# A helical minibinder for a MarR/EmrR family regulator

The target is a transcriptional regulator of the MarR/EmrR family from Mycobacteriales.

Target sequence: MRRERASAFDSAVHQPVRLSILAILAGGTEVDFRYLISELGLSDGNLGRHLTTLHEAGLIHLKEGYNGSRTRTWISLTPQGETAFKREAELLKPIIAAAEQL

Starting binder sequence: MSLKERLKERKDDLYEIARELIEEIEEKQKEGASEEEVKELKEIAFFIIFLLIMVVGDEETRELAQAFEELQ

Computed backbone of the complex, before any changes:
């Protein structure tokens, strides 16, 4: 069951907070910064740092939107981000299957 | 009761397990343990903290996630 994790994109994904962000985005929904704060219970600074890491890895889009009285940052998955998330999910499947044998 | 609610009822156990894992990893690293020696502990901590983020997402969860991130 041991697997080698060999790419820079895998380290961007294999982190509990960042995996949680990607899991939410994998639903195909564009969400704003405040939605992620509320759903994950993160501080603004912590979320901001993780979004920067994901963006620099090419895994998410960040778009500024302005509607009404507030500026909002919208977050969505890139095609690369979808692929990276799916590969992480594939790595997790054998671990879950092995746990079920116990 | 929903699966999410059942997991929330067990959150204190998950906090304690995650905290103990982080402490054990830190102790092993202070003793000079290699990355391979702590790898399985880190994987278990990873899963527990991921679950806590998705299901609970409170201040103690955030503190655990921060402590895990600061591990070497």
């Amino acid at each position: 069951m041991r697997r080698e994790r060999a790419s820079a994109f895998d380290s961007a994904v294999h982190q509990p907070v960042r995996l949680s962000i990607l899991a939410i985005l994998a639903g195909g929904t564009e969400v704003d910064f405040r939605y992620l704060i509320s759903e994950l219970g993160l501080s603004d600074g912590n979320l901001g740092r993780h979004l920067t890491t994901l963006h620099e890895a090419g895994l998410i889009h960040l778009k500024e939107g302005y509607n009404g009285s507030r500026t909002r940052t919208w977050i969505s998955l890139t095609p690369q981000g979808e692929t990276a998330f799916k590969r992480e999910a594939e790595l997790l499947k054998p671990i879950i299957a092995a746990a079920e044998q116990l | 009761m929903s699966l999410k609610e059942r997991l929330k009822e067990r959150k204190d156990d998950l906090y304690e397990i995650a905290r103990e894992l982080i402490e054990e990893i830190e102790e092993k690293q202070k003793e000079g343990a290699s990355e391979e020696e702590v790898k399985e502990l880190k994987e278990i901590a990873f899963f527990i903290i991921f679950l806590l983020i998705m299901v609970v997402g409170d201040e103690e969860t955030r503190e655990l996630a921060q402590a895990f991130e600061e591990l070497q």

All structures and changes in binding described here are a computer model's predictions, not experimental observations.

## Helices 2 and 3 and their connecting loop

The first variant of the binder is E36W/E43W/I49W/R62F. In the starting design, our initial template, E36 and E43 form salt bridges with target R2 and R5 respectively, and E43 also hydrogen-bonds to target H14. I49 rests on target P16, and R62 on target G41. The variant is expected to be a weaker binder, and the model cannot place it reliably. Bulky aromatic rings may crowd the interface while removing polar contacts, though no single replacement can be blamed.

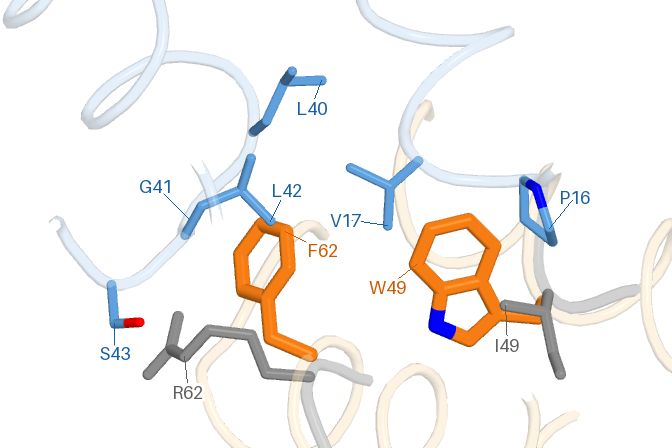
R62F and I49W laid onto the earlier pose near target P16, V17 and L40 to S43, with old side chains gray, new ones orange and target residues blue. Each close-up shows one of several predicted models, with close polar atoms joined by dashes; the text counts only contacts that most of the models share.

In K39Q/F46T/I53V/F68N, K39 starts without a steady contact, while the other three residues converge on target P16. F46 also covers target H14, Q15 and L19, and I53 reaches target V17. The modelled interaction gets weaker, again without a trustworthy pose. Smaller or more polar side chains probably leave the nonpolar proline ring poorly covered.

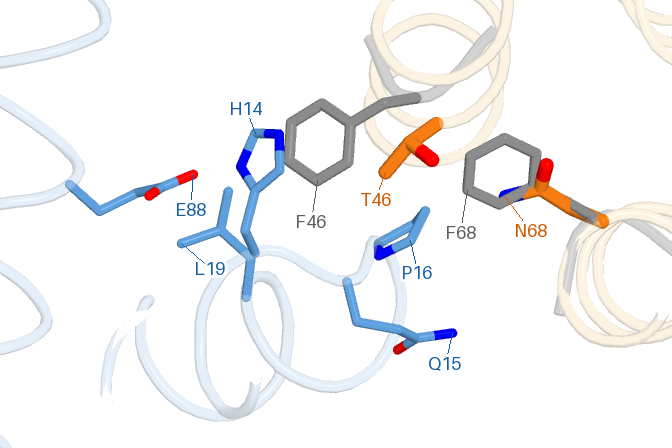
F46T and F68N laid onto the earlier pose, with target H14, Q15, P16 and L19.

G57P/Q66E changes a loop glycine with no lasting target contact and a helix 3 glutamine that grazes target N46. The result is a predicted gain, and this becomes the template. P57 now lies against target E39 and L40, while E66 only brushes target S43. Proline may both supply packing surface and stiffen the loop, although its contribution is not separated from that of E66.

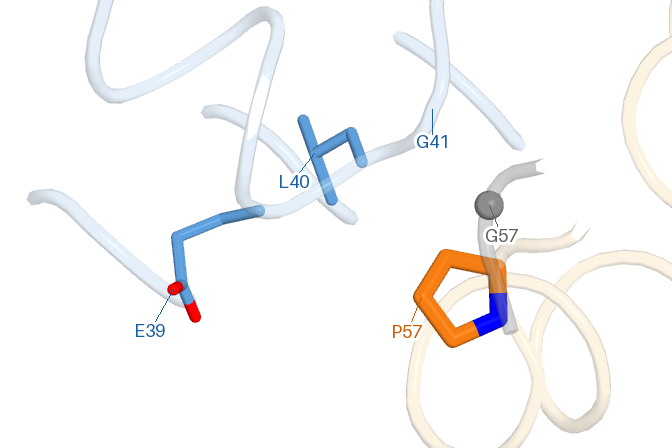
G57P beside target E39, L40 and G41.

## The hydrophobic face of helix 2

I49V/L71V shortens I49, which sits on target P16, and L71, which has no regular partner. The variant scores about level with the template and is not kept. V49 still meets the proline, suggesting that isoleucine's extra carbon adds little here.

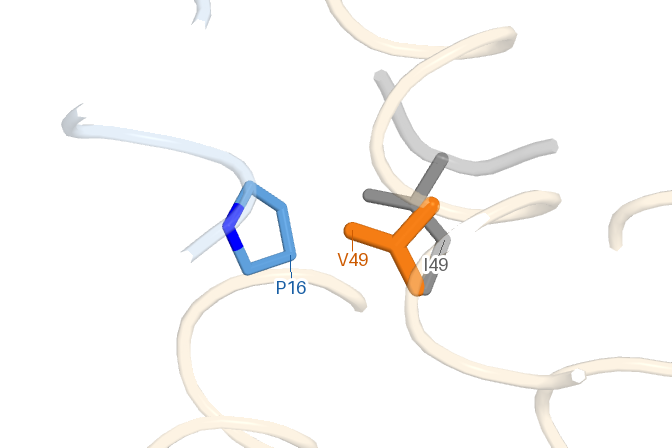
I49V next to target P16.

Next comes E36V/F47E. In this template E36 no longer holds a steady contact, while F47 lies on target I95 and I96. The modelled interaction gets weaker. V36 finds no partner, and E47 keeps I95 but loses I96. The likely cause is the exchange of an aromatic ring for a carboxylate, which is costly to draw out of water against isoleucines.

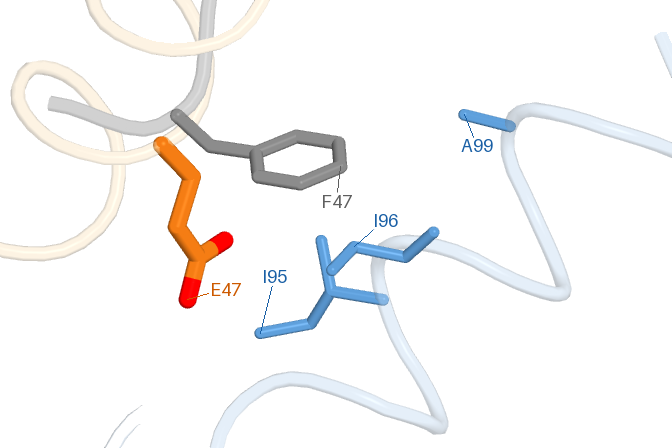
F47E with target I95, I96 and A99.

F46G/I53V removes the ring spanning target H14, Q15, P16 and L19, and trims the side chain on target P16 and V17. A large predicted loss follows, with no dependable pose. Glycine would leave a gap and tends to destabilize helices, making F46G the stronger suspect, but I53V may contribute.

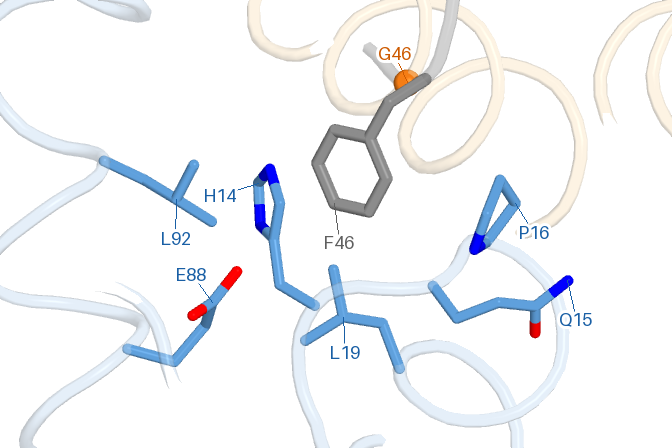
F46G amid target H14, Q15, P16, L19, E88 and L92.

## The flanking contacts of helices 1 and 3

In R6K/L7V/E69D, the original R6 lightly touches target E100 and L102, and L7 has no stable contact. E69 hydrogen-bonds to target N46 and H50 and forms a salt bridge with target R49. This variant scores above the template and replaces it. K6 donates hydrogen bonds to the backbone of target E100 and L102, while V7 stays uninvolved. D69 retains the hydrogen bonds but gives up the salt bridge. Lysine's amino group suits the exposed carbonyls at the end of a target helix, which could explain the improvement, though the replacements are not tested separately.

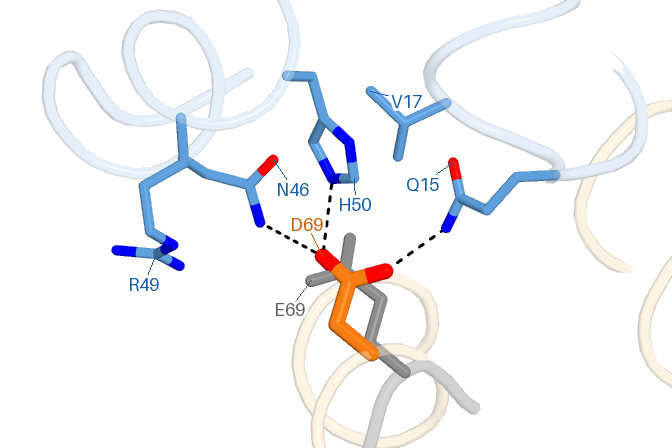
E69D with target Q15, V17, N46, R49 and H50.

K6Q/K39Q/F46L/D69E alters those backbone bonds from K6, a faint contact between K39 and target A6, and D69's bonds to target N46 and H50. It also replaces F46, whose patch now includes target L92. The variant is expected to be a much weaker binder, and its position on the target is uncertain. Leucine may be unable to fill the space of a flat phenyl ring, and losing the charge of K6 could add to the cost.

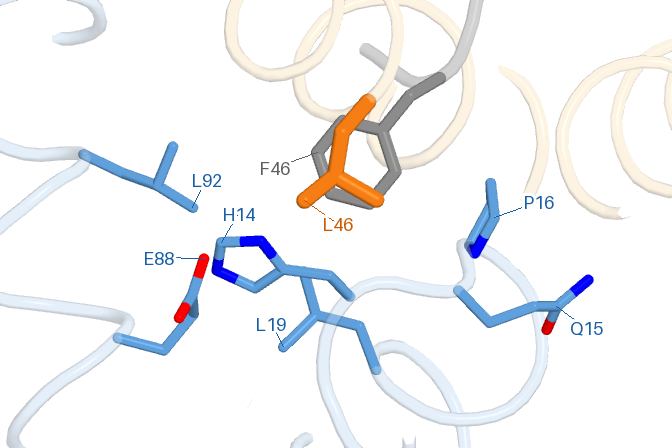
F46L among target H14, Q15, P16, L19, E88 and L92.

S34T/F68Y pairs a loop serine that has no steady contact with the helix 3 ring on target P16. The modelled interaction is essentially unchanged, so the template stays. T34 makes no contact, and Y68 packs on P16 as phenylalanine does. Aromatic faces suit proline rings, and the added hydroxyl appears to be tolerated.

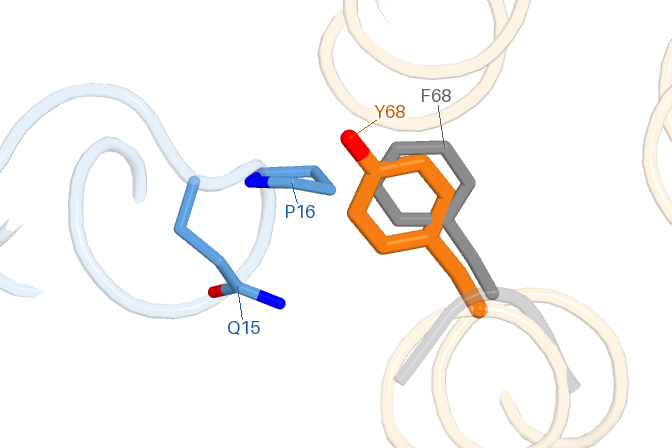
F68Y beside target Q15 and P16.

Y15K/E16R/I49V/F68Y revisits I49 and F68, both on target P16, along with two helix 1 residues that do not engage the target. It brings a predicted gain, and all four replacements are carried forward. V49 and Y68 keep their packing, and K15 and R16 acquire no partners, so the contacts do not explain the result. Since I49V and F68Y each appeared in a neutral variant, the added positive charge on helix 1 may matter, or the combination may.

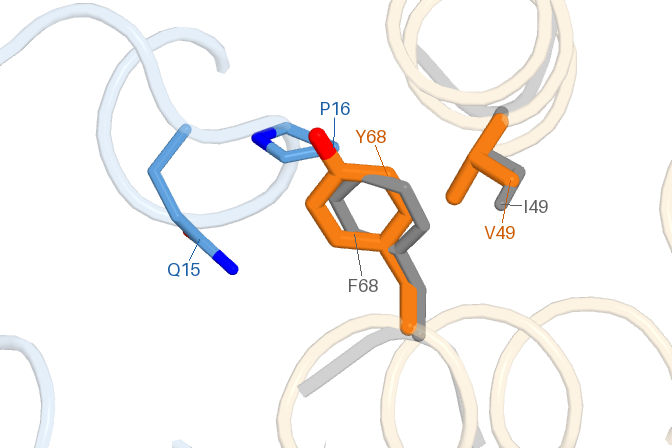
F68Y and I49V with target Q15 and P16.

Before K6W/E43Y/R62L, K6 bonds to the backbone of target A99 and E100. E43 both hydrogen-bonds to and packs against target H14, and R62 lies along target G41, L42 and S43. The variant scores far below the template, and no reliable pose emerges. Tryptophan and tyrosine are probably poor substitutes for the flexible, charged side chains that make these hydrogen bonds, although the leucine's share is unknown.

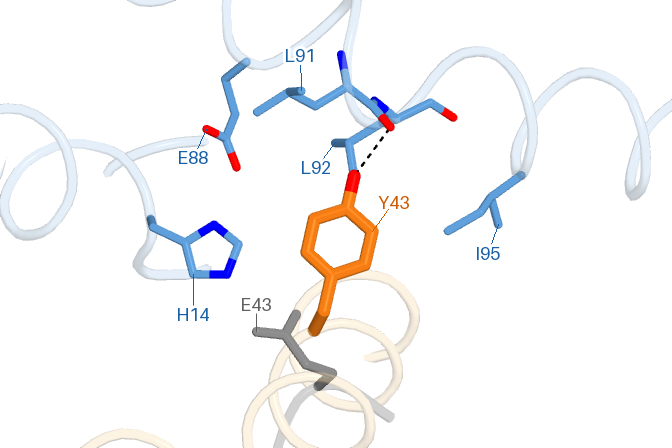
E43Y near target H14, E88, L92 and I95.

D13E/E26R/V55A/R62A changes three residues without steady contacts, plus R62 on the target's G41 to S43 loop. The modelled interaction gets stronger, making this the new template. E13, R26 and A55 remain uninvolved, A62 only skims target G41 and L42, and binder E66 now packs against target N46. The long arginine is evidently dispensable in this setting. Removing it may let helix 3 settle differently, but the other replacements could also be responsible.

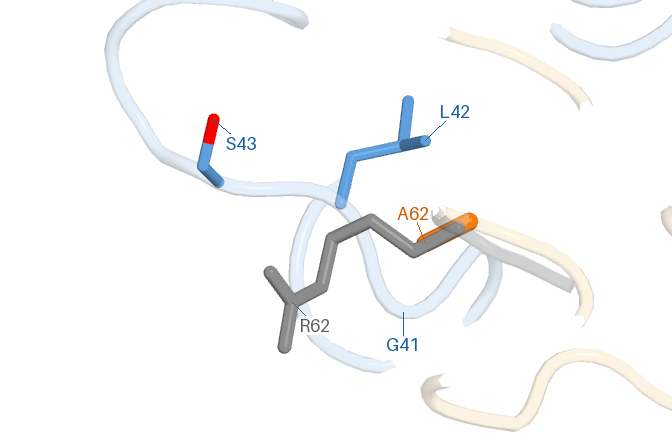
R62A opposite target G41, L42 and S43.

## Facing target P16, S20 and E39

K28M/I53E/A62R involves K28, which has no regular contact, I53 on target P16 and V17, and A62 with its light touch on target G41 and L42. The predicted loss is large. M28 makes no contact, and R62 packs on target L42 and hydrogen-bonds to the G41 backbone. E53 leaves P16 and V17 for target L40. Because earlier templates accommodate R62, the charge introduced at hydrophobic position 53 is the likelier cause.

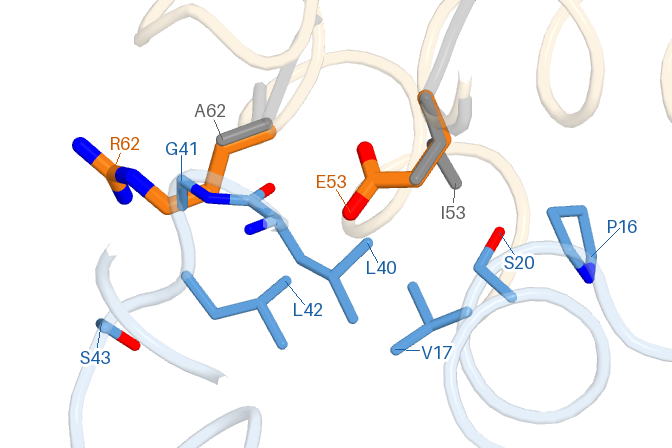
I53E and A62R with target P16, V17, S20 and L40 to S43.

In F50Y/M54Q/Y68D/D69A, the outgoing F50 covers target P16, L19 and S20, M54 rests on target S20, and Y68 on target P16. D69 by now only grazes target Q15, R49 and H50. This variant is expected to be a far weaker binder. Y50 loses S20, Q54 hydrogen-bonds to that serine, D68 still touches P16, and A69 brushes Q15 and H50. The new hydrogen bond apparently cannot repay a more polar core, particularly a carboxylate where a ring covered the proline.

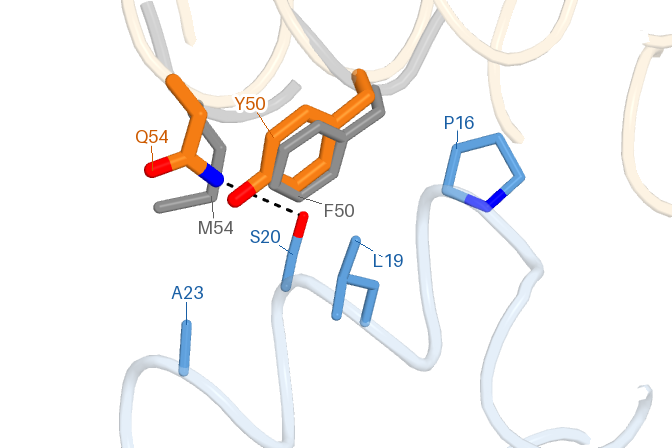
F50Y and M54Q facing target P16, L19, S20 and A23.

E31Q/V49I/P57K/D69E changes the noncontacting E31, V49 on target P16, P57 on target E39 and L40, and the loosely engaged D69. The modelled interaction gets much weaker. Q31 has no partner, and I49 still packs on P16. K57 forms a salt bridge with target E39 but loses L40. E69 regains its bonds to target N46, R49 and H50, while binder E66 loses its packing on N46. Since I49 and E69 both served in earlier templates, suspicion falls mainly on removing the proline. Extra salt bridges at a water-exposed edge need not compensate for lost packing and rigidity.

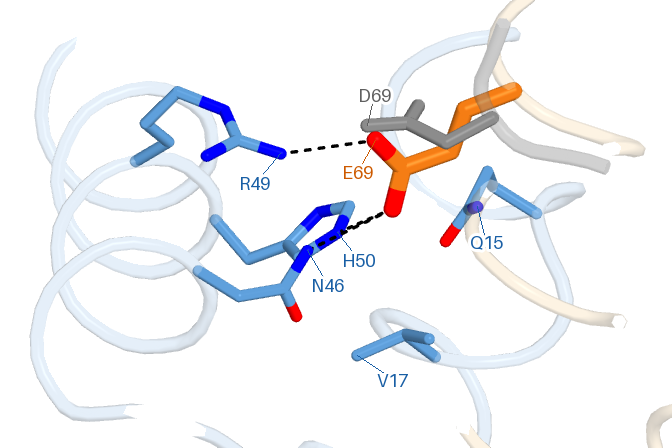
D69E with target Q15, V17, N46, R49 and H50.

L3V/P57N replaces L3, which lies on target A99 and E100, and P57, on target E39 and L40. It scores well below the template, a large predicted loss. V3 keeps only E100, while N57 packs on L40 and hydrogen-bonds to the E39 backbone. Both variants that remove P57 fare badly despite new polar bonds, which suggests that proline's control of the loop matters, though the shorter residue 3 may also hurt.

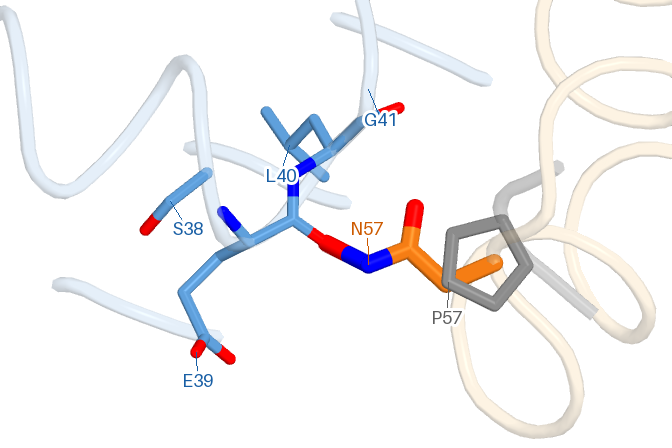
P57N beside target S38, E39, L40 and G41.

## The complete interface

The best design is the template produced by D13E/E26R/V55A/R62A, which also carries G57P/Q66E, R6K/L7V/E69D and Y15K/E16R/I49V/F68Y. It is expected to be a much stronger binder than the starting design, and its interface is modelled with confidence.

Final binder sequence: MSLKEKVKERKDELKRIARELIEEIREKQKEGASEEEVKELKEIAFFIVFLLIMAVPDEETAELAEAYDELQ

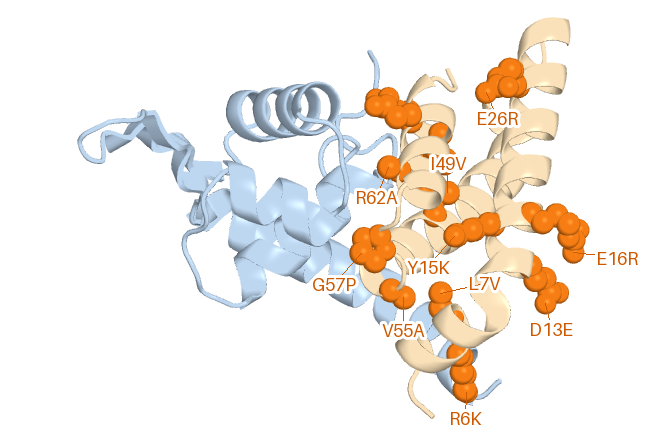
The whole final complex, with the target pale blue, the binder pale orange and side chains that differ from the start as orange spheres.

The predictions favor a hydrophobic cluster around target P16, built from binder F46, V49, F50, I53 and Y68. Phenylalanine at 46 spans target H14 to L92, and every variant replacing it loses a reliable pose. Position 49 accepts valine or isoleucine, and 68 accepts phenylalanine or tyrosine. Nonpolar side chains are also preferred at 54, on target S20, and at 47, on target I95 and I96.

Around that core, the predictions favor proline at 57 against target E39 and L40, leucine at 3 on target A99 and E100, and lysine at 6 for the E100 backbone. Binder E43 hydrogen-bonds to target H14, and E66 engages target N46 and R49, while alanine suffices at 62. Most of these preferences are inferred from combined replacements. Taken together, they argue against shrinking F46, putting charges in the hydrophobic patches, swapping the polar residues at 6 and 43 for bulky rings, or trading the loop proline for another polar bond.